# Fitting a nanobody to a DUF5615 protein

The target is a bacterial protein containing a DUF5615 domain. Its binding site spans parts of two helices, a strand and nearby loops.

Target sequence: MKFLLDQNLPVRLIDAITAFDHEVEHVRLMGLATAGDREIWALAASRGAVVVSKDKDFLLLAQLSASGQPLVHLNLGNCSNDELYAIVRRDWTSVVARLTDGAAIVEVRP

Starting nanobody: QWQLVESGGGLVQAGGSLRLSCTASGFTVSDSVMGWYRQTAGNEREWVALILEDGTTYYADSVKGRFTISRDNAKNTVYLQMNSLKPEDTAVYYCTAMIWDSEESVGYRYWGQGTPVTVSS

A model of the two together, with the target as the first chain:
Amino acid sequence: MKFLLDQNLPVRLIDAITAFDHEVEHVRLMGLATAGDREIWALAASRGAVVVSKDKDFLLLAQLSASGQPLVHLNLGNCSNDELYAIVRRDWTSVVARLTDGAAIVEVRP
Amino acid sequence: QWQLVESGGGLVQAGGSLRLSCTASGFTVSDSVMGWYRQTAGNEREWVALILEDGTTYYADSVKGRFTISRDNAKNTVYLQMNSLKPEDTAVYYCTAMIWDSEESVGYRYWGQGTPVTVSS
Repeated sequence: MKFLLDQNLPVRLIDAITAFDHEVEHVRLMGLATAGDREIWALAASRGAVVVSKDKDFLLLAQLSASGQPLVHLNLGNCSNDELYAIVRRDWTSVVARLTDGAAIVEVRP
Repeated sequence: QWQLVESGGGLVQAGGSLRLSCTASGFTVSDSVMGWYRQTAGNEREWVALILEDGTTYYADSVKGRFTISRDNAKNTVYLQMNSLKPEDTAVYYCTAMIWDSEESVGYRYWGQGTPVTVSS
């Protein structure tokens, strides 16, 4: 499974997700640090990637997607990067299972 | 089982009007994000209109001012009122729903079977 991390997530989150044997890209490493949400969404759709973001504006884009482009929405509030990595390690197997079952949106909470 | 059934498609002359209906069963339309998409031959489905749980509506630029999405909660039905129709509005129109499972924190998208609309010049 492929994941695309938006610009607001720490680049080191790649390492936490890669530990589950998935392909992960980050928009900042692709030279797209200033890309808008619609551009990021279109890129993910073209690469068959699941968008991962804290930004609830992606919820509307997931609603608009005709292709079944999925979203992982990290609804975590204020958290440190270490808290973020711990939550991903805790939940990512379940996230992948829900996406494999055909979920269009998977929400991760603290 | 969740089901979406579209109706109201047909043949209409350019400048005319048509009202599409989408009746849901197995879930309540006001608890879901509902929408209309359309597809022309050889192309991907494109978004037309969306209505959120709170009643907020969104429209594609190509239909703004001509199309109106609405719902009737008593009939568990969503409508697309299409006015000032153009030949380029010719497509198969699909109703869609995003249904949220709060226990699993996941959303699933469902589609109707589609209703064809032909706008003749």

All structures and effects on binding here are computed, and none has been checked by experiment. Numbering runs sequentially along each chain, without an antibody scheme, and residues belong to the binder unless marked as the target's.

The binder's CDR3 loop pairs with the target strand through backbone hydrogen bonds, while CDR1, CDR2 and the framework meet the helix bearing target L60, Q63 and L64. Each step modifies the best design so far, called the reference.

## Step 1: S to F at position 105, V to A at position 106

S105 pairs its backbone with target E107, and V106 touches target R98, A103 and V106. Is binding increased, decreased or unchanged by these replacements?

Prediction: Increased, and both are kept. F105 retains the pairing and reaches target R109, while A106 gives up target A103. The ring's added coverage may help, but the two effects cannot be separated.

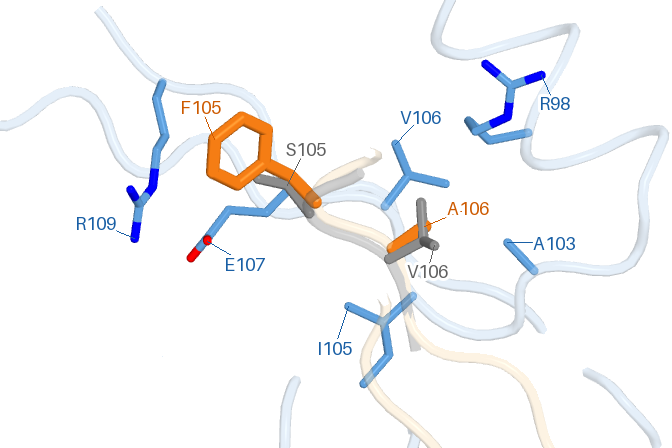
Replacements S to F at 105 and V to A at 106 (old gray, new orange) appear beside target R98, V106, E107 and R109 (blue). In every panel, a dashed line is a polar contact in that particular model; the text counts only contacts that most of the models share.

## Step 2: F to I at position 105

F105 lies against target E107 and R109. Does isoleucine hurt binding?

Prediction: No, binding is essentially unchanged, and F105 stays. I105 keeps the backbone bond and touches target R98, which trades its salt bridge with binder E104 for bridges with binder D101 and E103. Gains and losses may cancel.

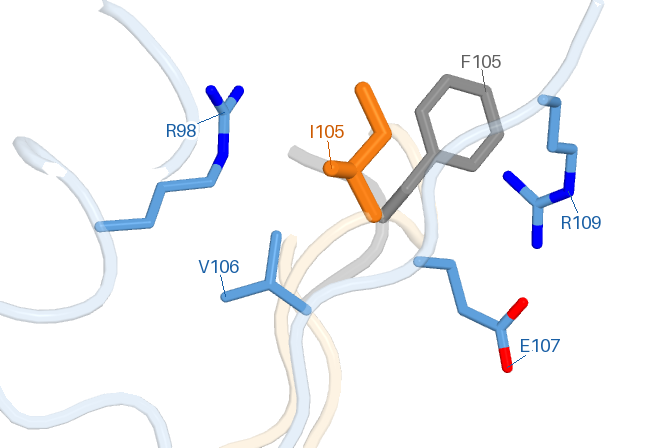
Position 105 changes from F to I near target R98, E107 and R109.

## Step 3: M to I at position 98, I to V at position 99

M98 touches target Q63 and A104, while I99 has no lasting target contact. Would this variant bind more weakly than the reference, or more strongly?

Prediction: More strongly, most likely, and both carry forward. I98 touches only target Q63, and V99 remains out of contact, so the contacts leave the gain unexplained.

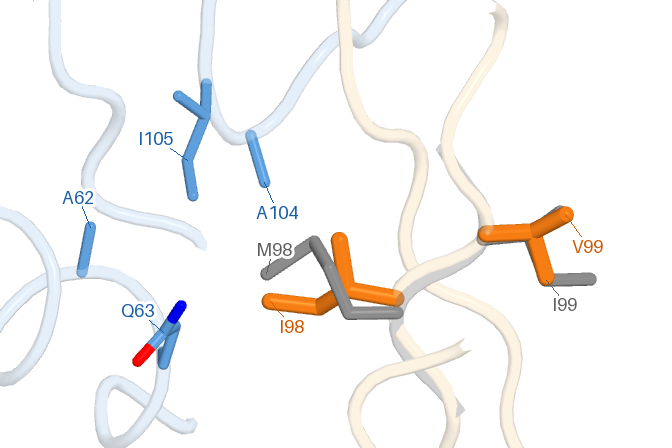
Replacements M to I at 98 and I to V at 99 appear with target Q63 and A104.

## Step 4: L to D at position 50, Y to F at position 108

L50 rests on target L64, and Y108 covers target D101, G102 and A103. How would you classify the effect on binding?

Prediction: Greatly decreased, so neither is kept. Both new residues retain those contacts. A charge beside a hydrophobic leucine is a plausible cost, though the lost tyrosine hydroxyl could contribute.

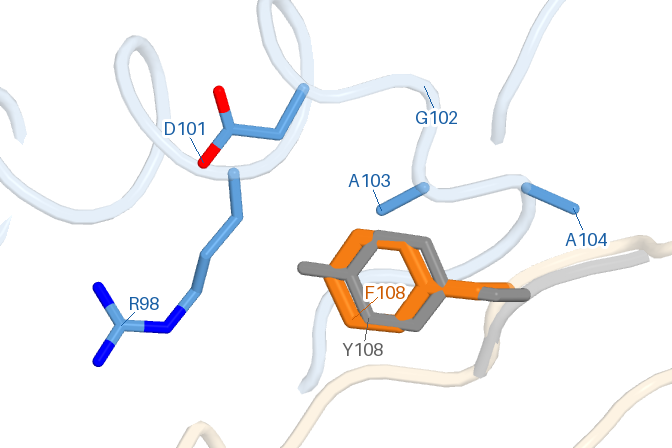
Position 108 changes from Y to F near target D101, G102 and A103.

## Step 5: L to K at position 52, G to E at position 107

L52 grazes target Q63, and G107 forms backbone bonds with target A104 and I105. Does this pair hurt binding?

Prediction: Yes, and the reference stands. K52 remains peripheral. E107 keeps the bonds and presses on target I105, while F105 loses its packing against target E107. A side chain here may crowd the paired strands.

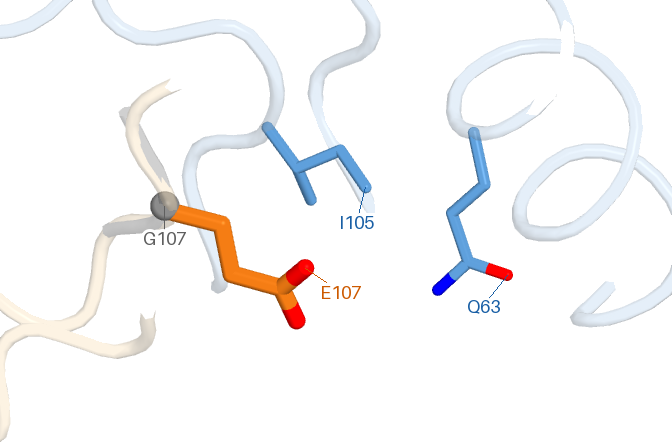
Position 107 changes from G to E near target Q63 and I105.

## Step 6: L to T at position 52, Y to H at position 108

L52 just reaches target Q63, while Y108 spans target D101 to A103. Weaker binding, or stronger?

Prediction: Probably weaker, and both are dropped. T52 has no stable contact, and H108 misses target G102. Reduced coverage at either place could be responsible.

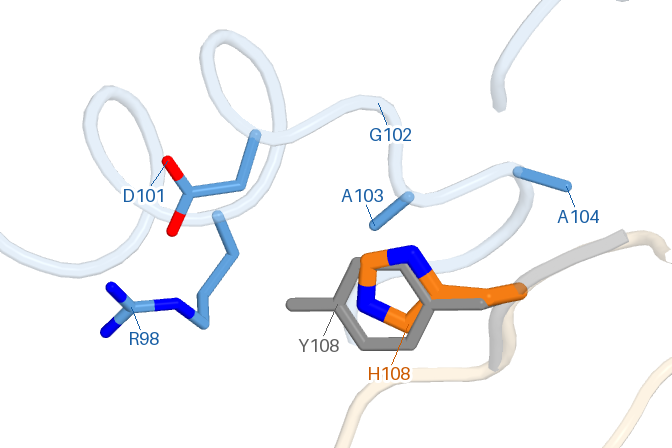
Position 108 changes from Y to H near target D101, G102 and A103.

## Step 7: L to F at position 50, L to Y at position 52

L50 meets target L64, and L52 skims target Q63. Do two aromatic rings leave binding increased, decreased or unchanged?

Prediction: Sharply decreased, so both leucines stay. F50 still meets target L64, and Y52 settles against target Q63. The rings may be too bulky for this helix face, although the contacts show no clear fault.

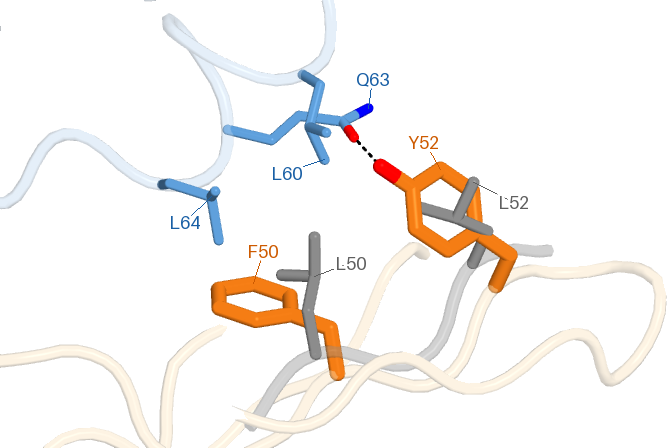
Replacements L to F at 50 and L to Y at 52 appear with target L60, Q63 and L64.

## Step 8: V to I at position 33, L to F at position 50

V33 sits against target Q63, and L50 against target L64. Does enlarging both hurt binding?

Prediction: Yes, badly, and neither is kept. I33 retains its contact, while F50 adds target L60 and Y58 loses it. Two large losses now share F50, suggesting that its ring crowds its neighbors.

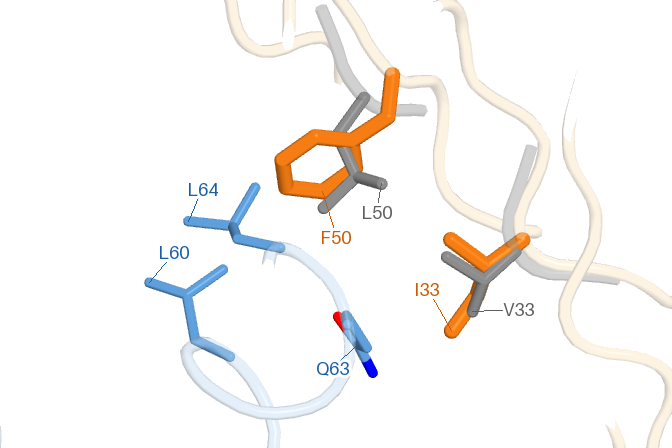
Replacements V to I at 33 and L to F at 50 appear with target L60, Q63 and L64.

## Step 9: L to Q at position 52

L52 makes only glancing contact with target Q63. Would glutamine weaken binding or strengthen it?

Prediction: Strengthen it, most likely, and Q52 joins the reference. Its amide forms a hydrogen bond with target Q63, which probably explains the gain, since leucine's side chain cannot do this.

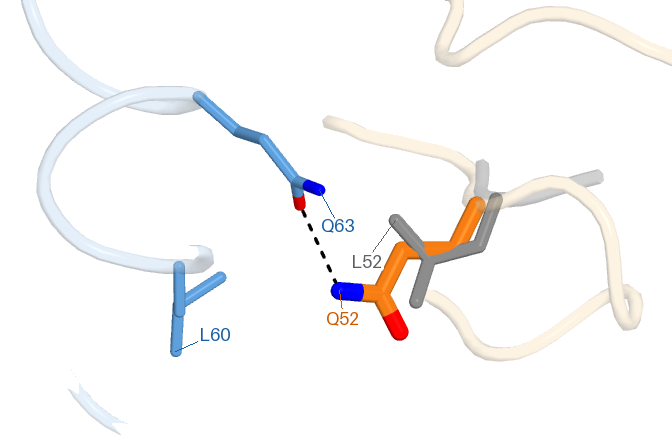
Position 52 changes from L to Q near target L60 and Q63.

## Step 10: L to S at position 50

L50 now touches both target Q63 and L64. Is binding increased, decreased or unchanged with serine?

Prediction: Greatly decreased, so L50 stays. S50 scarcely reaches target L64, and new contacts between Y37 and target S65 do not compensate. Lost hydrophobic packing is the likely cause.

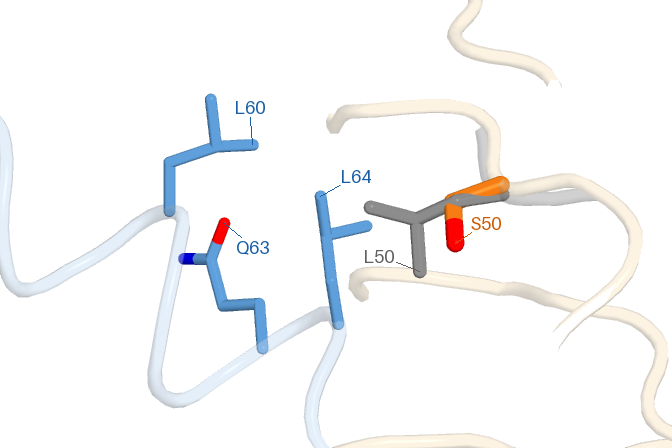
Position 50 changes from L to S near target Q63 and L64.

## Step 11: F to L at position 105, Y to E at position 108

F105 contacts target E107 and R109, and Y108 lies over target D101 to A103. Do these replacements hurt binding?

Prediction: Yes, and both are dropped. L105 preserves its contacts, whereas E108 only brushes the surface. Lost ring packing and a negative charge near target D101 are plausible costs.

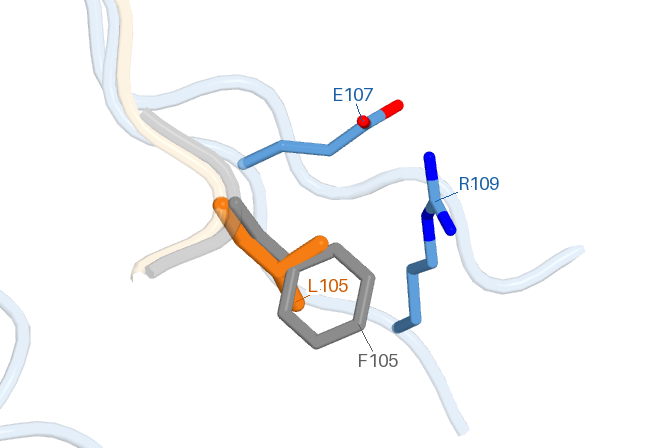
Position 105 changes from F to L near target E107 and R109.

## Step 12: Y to L at position 108, R to V at position 109

Y108 covers target D101 to A103, and R109 hydrogen-bonds to the backbone of target A62 and Q63. Would binding be weaker or stronger?

Prediction: Much weaker, so the reference holds. L108 keeps only target A103, and A106 loses target V106. V109 touches target A66, S67 and A104, but lacks arginine's hydrogen bonds. Either replacement could be costly.

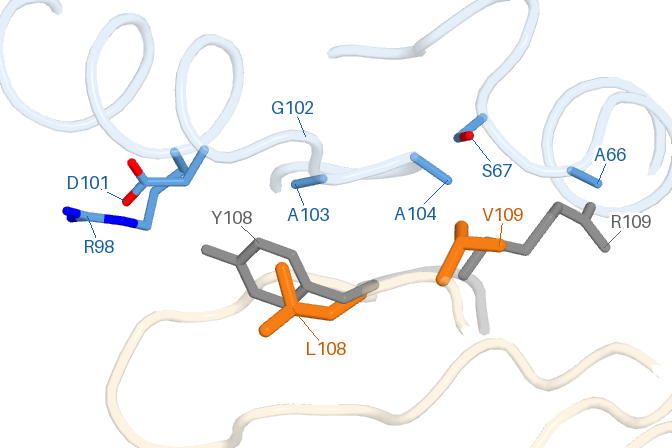
Replacements Y to L at 108 and R to V at 109 appear with target A66, S67, A103 and A104.

## Step 13: V to Q at position 33, Y to N at position 108

V33 leans on target Q63, and Y108 on target D101 to A103. How would you classify the effect on binding?

Prediction: Greatly decreased, and neither is kept. Q33 gains a hydrogen bond to target Q63, but N108 makes only faint contacts and A106 loses target V106. The lost packing may outweigh the bond.

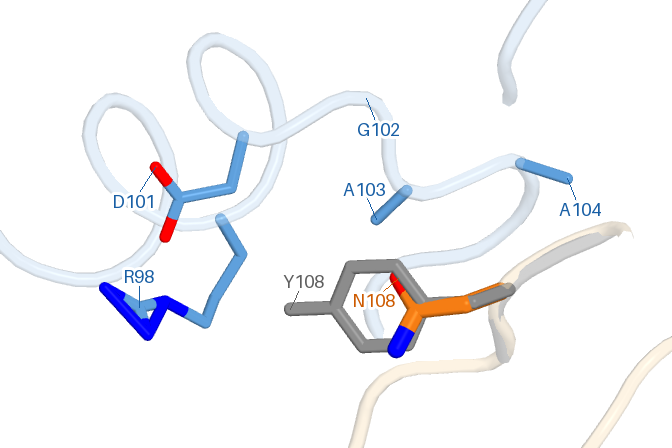
Position 108 changes from Y to N near target G102, A103 and A104.

## Step 14: Q to L at position 52, E to L at position 104

Q52 hydrogen-bonds to target Q63, and E104 forms a salt bridge with target R98. Do two leucines hurt binding?

Prediction: Yes, and the reference stands. Both polar interactions vanish, though L104 still touches target R98. Undoing step 9 could be enough to explain the decline.

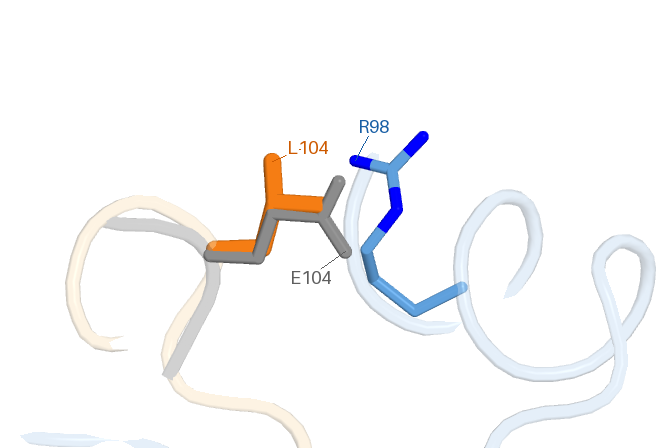
Position 104 changes from E to L near target R98.

## Step 15: Y to L at position 58, Y to V at position 108

Y58 rests on target L60, and Y108 on target D101 to A103. Would binding be weaker or stronger without these rings?

Prediction: Probably weaker, so both tyrosines stay. L58 keeps its contact, but V108 reaches only target A103 and A106 loses target V106. This points tentatively to position 108.

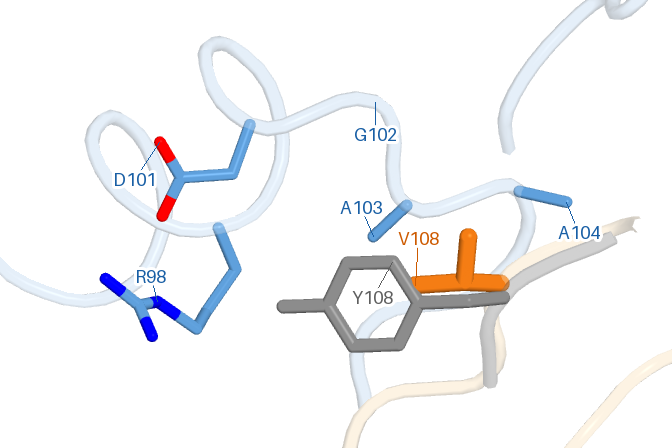
Position 108 changes from Y to V near target D101, G102 and A103.

## Step 16: L to G at position 50

L50 nestles against target Q63 and L64. Is binding increased, decreased or unchanged without its side chain?

Prediction: Greatly decreased, and L50 remains. G50 has no lasting target contact, and added contacts from Y37 and W100 do not make up for it. As with serine, hydrophobic surface is probably left uncovered.

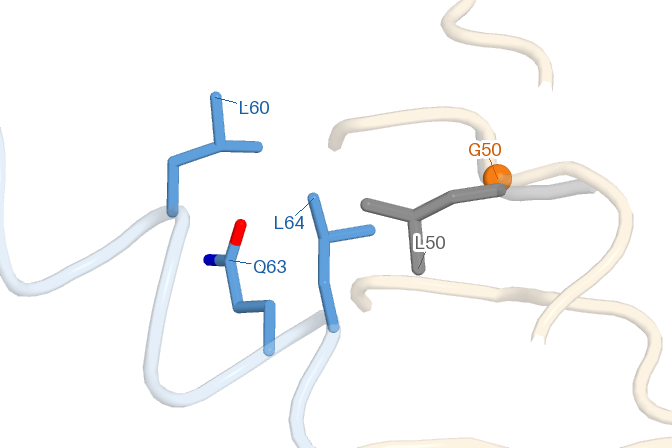
Position 50 changes from L to G near target Q63 and L64.

## Step 17: F to Y at position 105, G to I at position 107

F105 touches target E107 and R109, while G107 pairs with target A104 and I105. Does this combination hurt binding?

Prediction: Yes, severely, and it is dropped. The backbone bonds survive and I107 presses on target I105, but packing against target V106 and E107 is lost. This resembles step 5 and again suggests crowding, although Y105 may contribute.

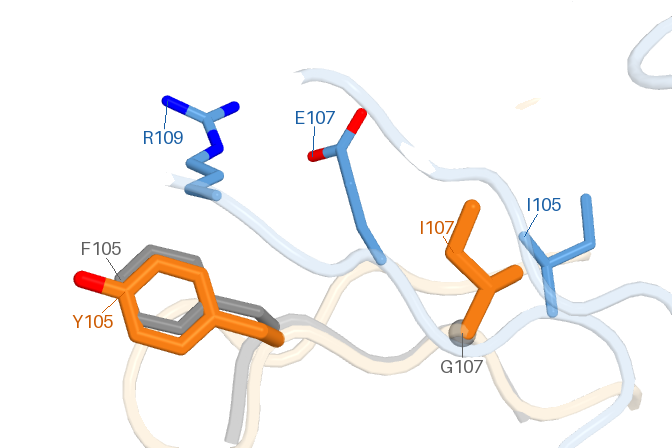
Replacements F to Y at 105 and G to I at 107 appear with target I105, E107 and R109.

## Step 18: V to L at position 33, Y to G at position 58

V33 contacts target Q63, and Y58 contacts target L60. Would this variant bind more weakly or more strongly?

Prediction: Far more weakly, so neither is kept. L33 still touches target Q63, but Q52 loses its hydrogen bond there, and G58 leaves target L60. Both losses may matter.

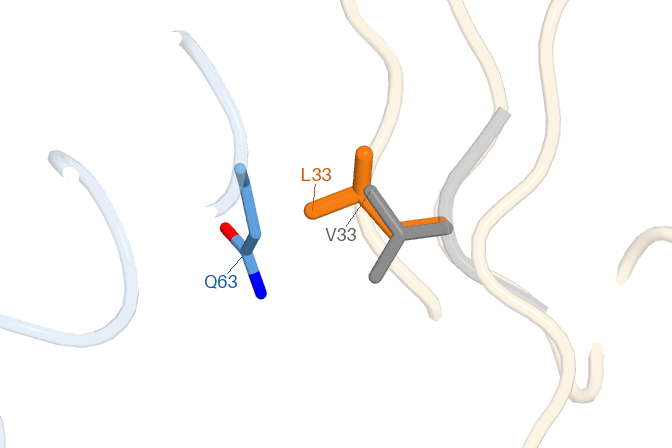
Position 33 changes from V to L near target Q63.

## Step 19: E to L at position 104

E104 lies against target R98 and forms a salt bridge with it. Is binding increased, decreased or unchanged by this replacement alone?

Prediction: Essentially unchanged, and E104 stays. L104 keeps the packing, and binder R109 gains a hydrogen bond to the backbone of target S65. The salt bridge seems dispensable, suggesting that step 14 suffers mainly from losing Q52.

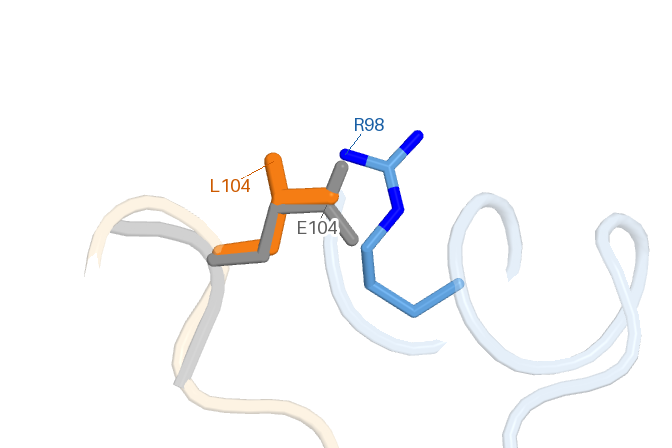
The replacement of E with L at 104 appears beside target R98.

## The resulting design

The best design emerges at step 9, carries Q52, I98, V99, F105 and A106, and is predicted to bind far better than the starting nanobody, with a confidently modeled interface.

Final sequence: QWQLVESGGGLVQAGGSLRLSCTASGFTVSDSVMGWYRQTAGNEREWVALIQEDGTTYYADSVKGRFTISRDNAKNTVYLQMNSLKPEDTAVYYCTAIVWDSEEFAGYRYWGQGTPVTVSS

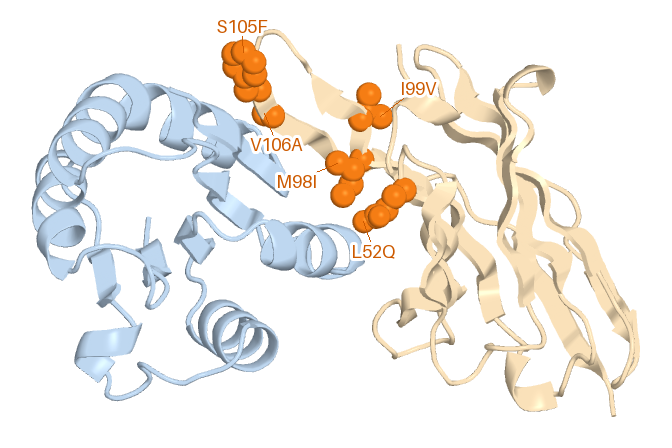
The whole complex shows the target in pale blue and the binder in pale orange, with replaced side chains as orange spheres.

## What this target wants

At the target helix, the predictions favor a medium-sized hydrophobic side chain at binder position 50, against target L64, and a hydrogen-bonding amide at 52, facing target Q63. Single replacements support both preferences. V33, Y37, W47, Y58 and I98 complete this face, and R109 bonds to the helix backbone.

Along the target strand, they favor backbone pairing with a large hydrophobic residue at 105 (phenylalanine or isoleucine), alanine at 106 and glycine at 107, followed by tyrosine at 108 covering target D101 to A103. The evidence for 106 to 108 comes only from paired replacements and is less certain. Position 104 appears not to need its charge.

The predictions argue against shrinking L50 and, more tentatively, against putting a charge or ring there, adding a side chain at 107, or giving up Y58, Y108 or R109.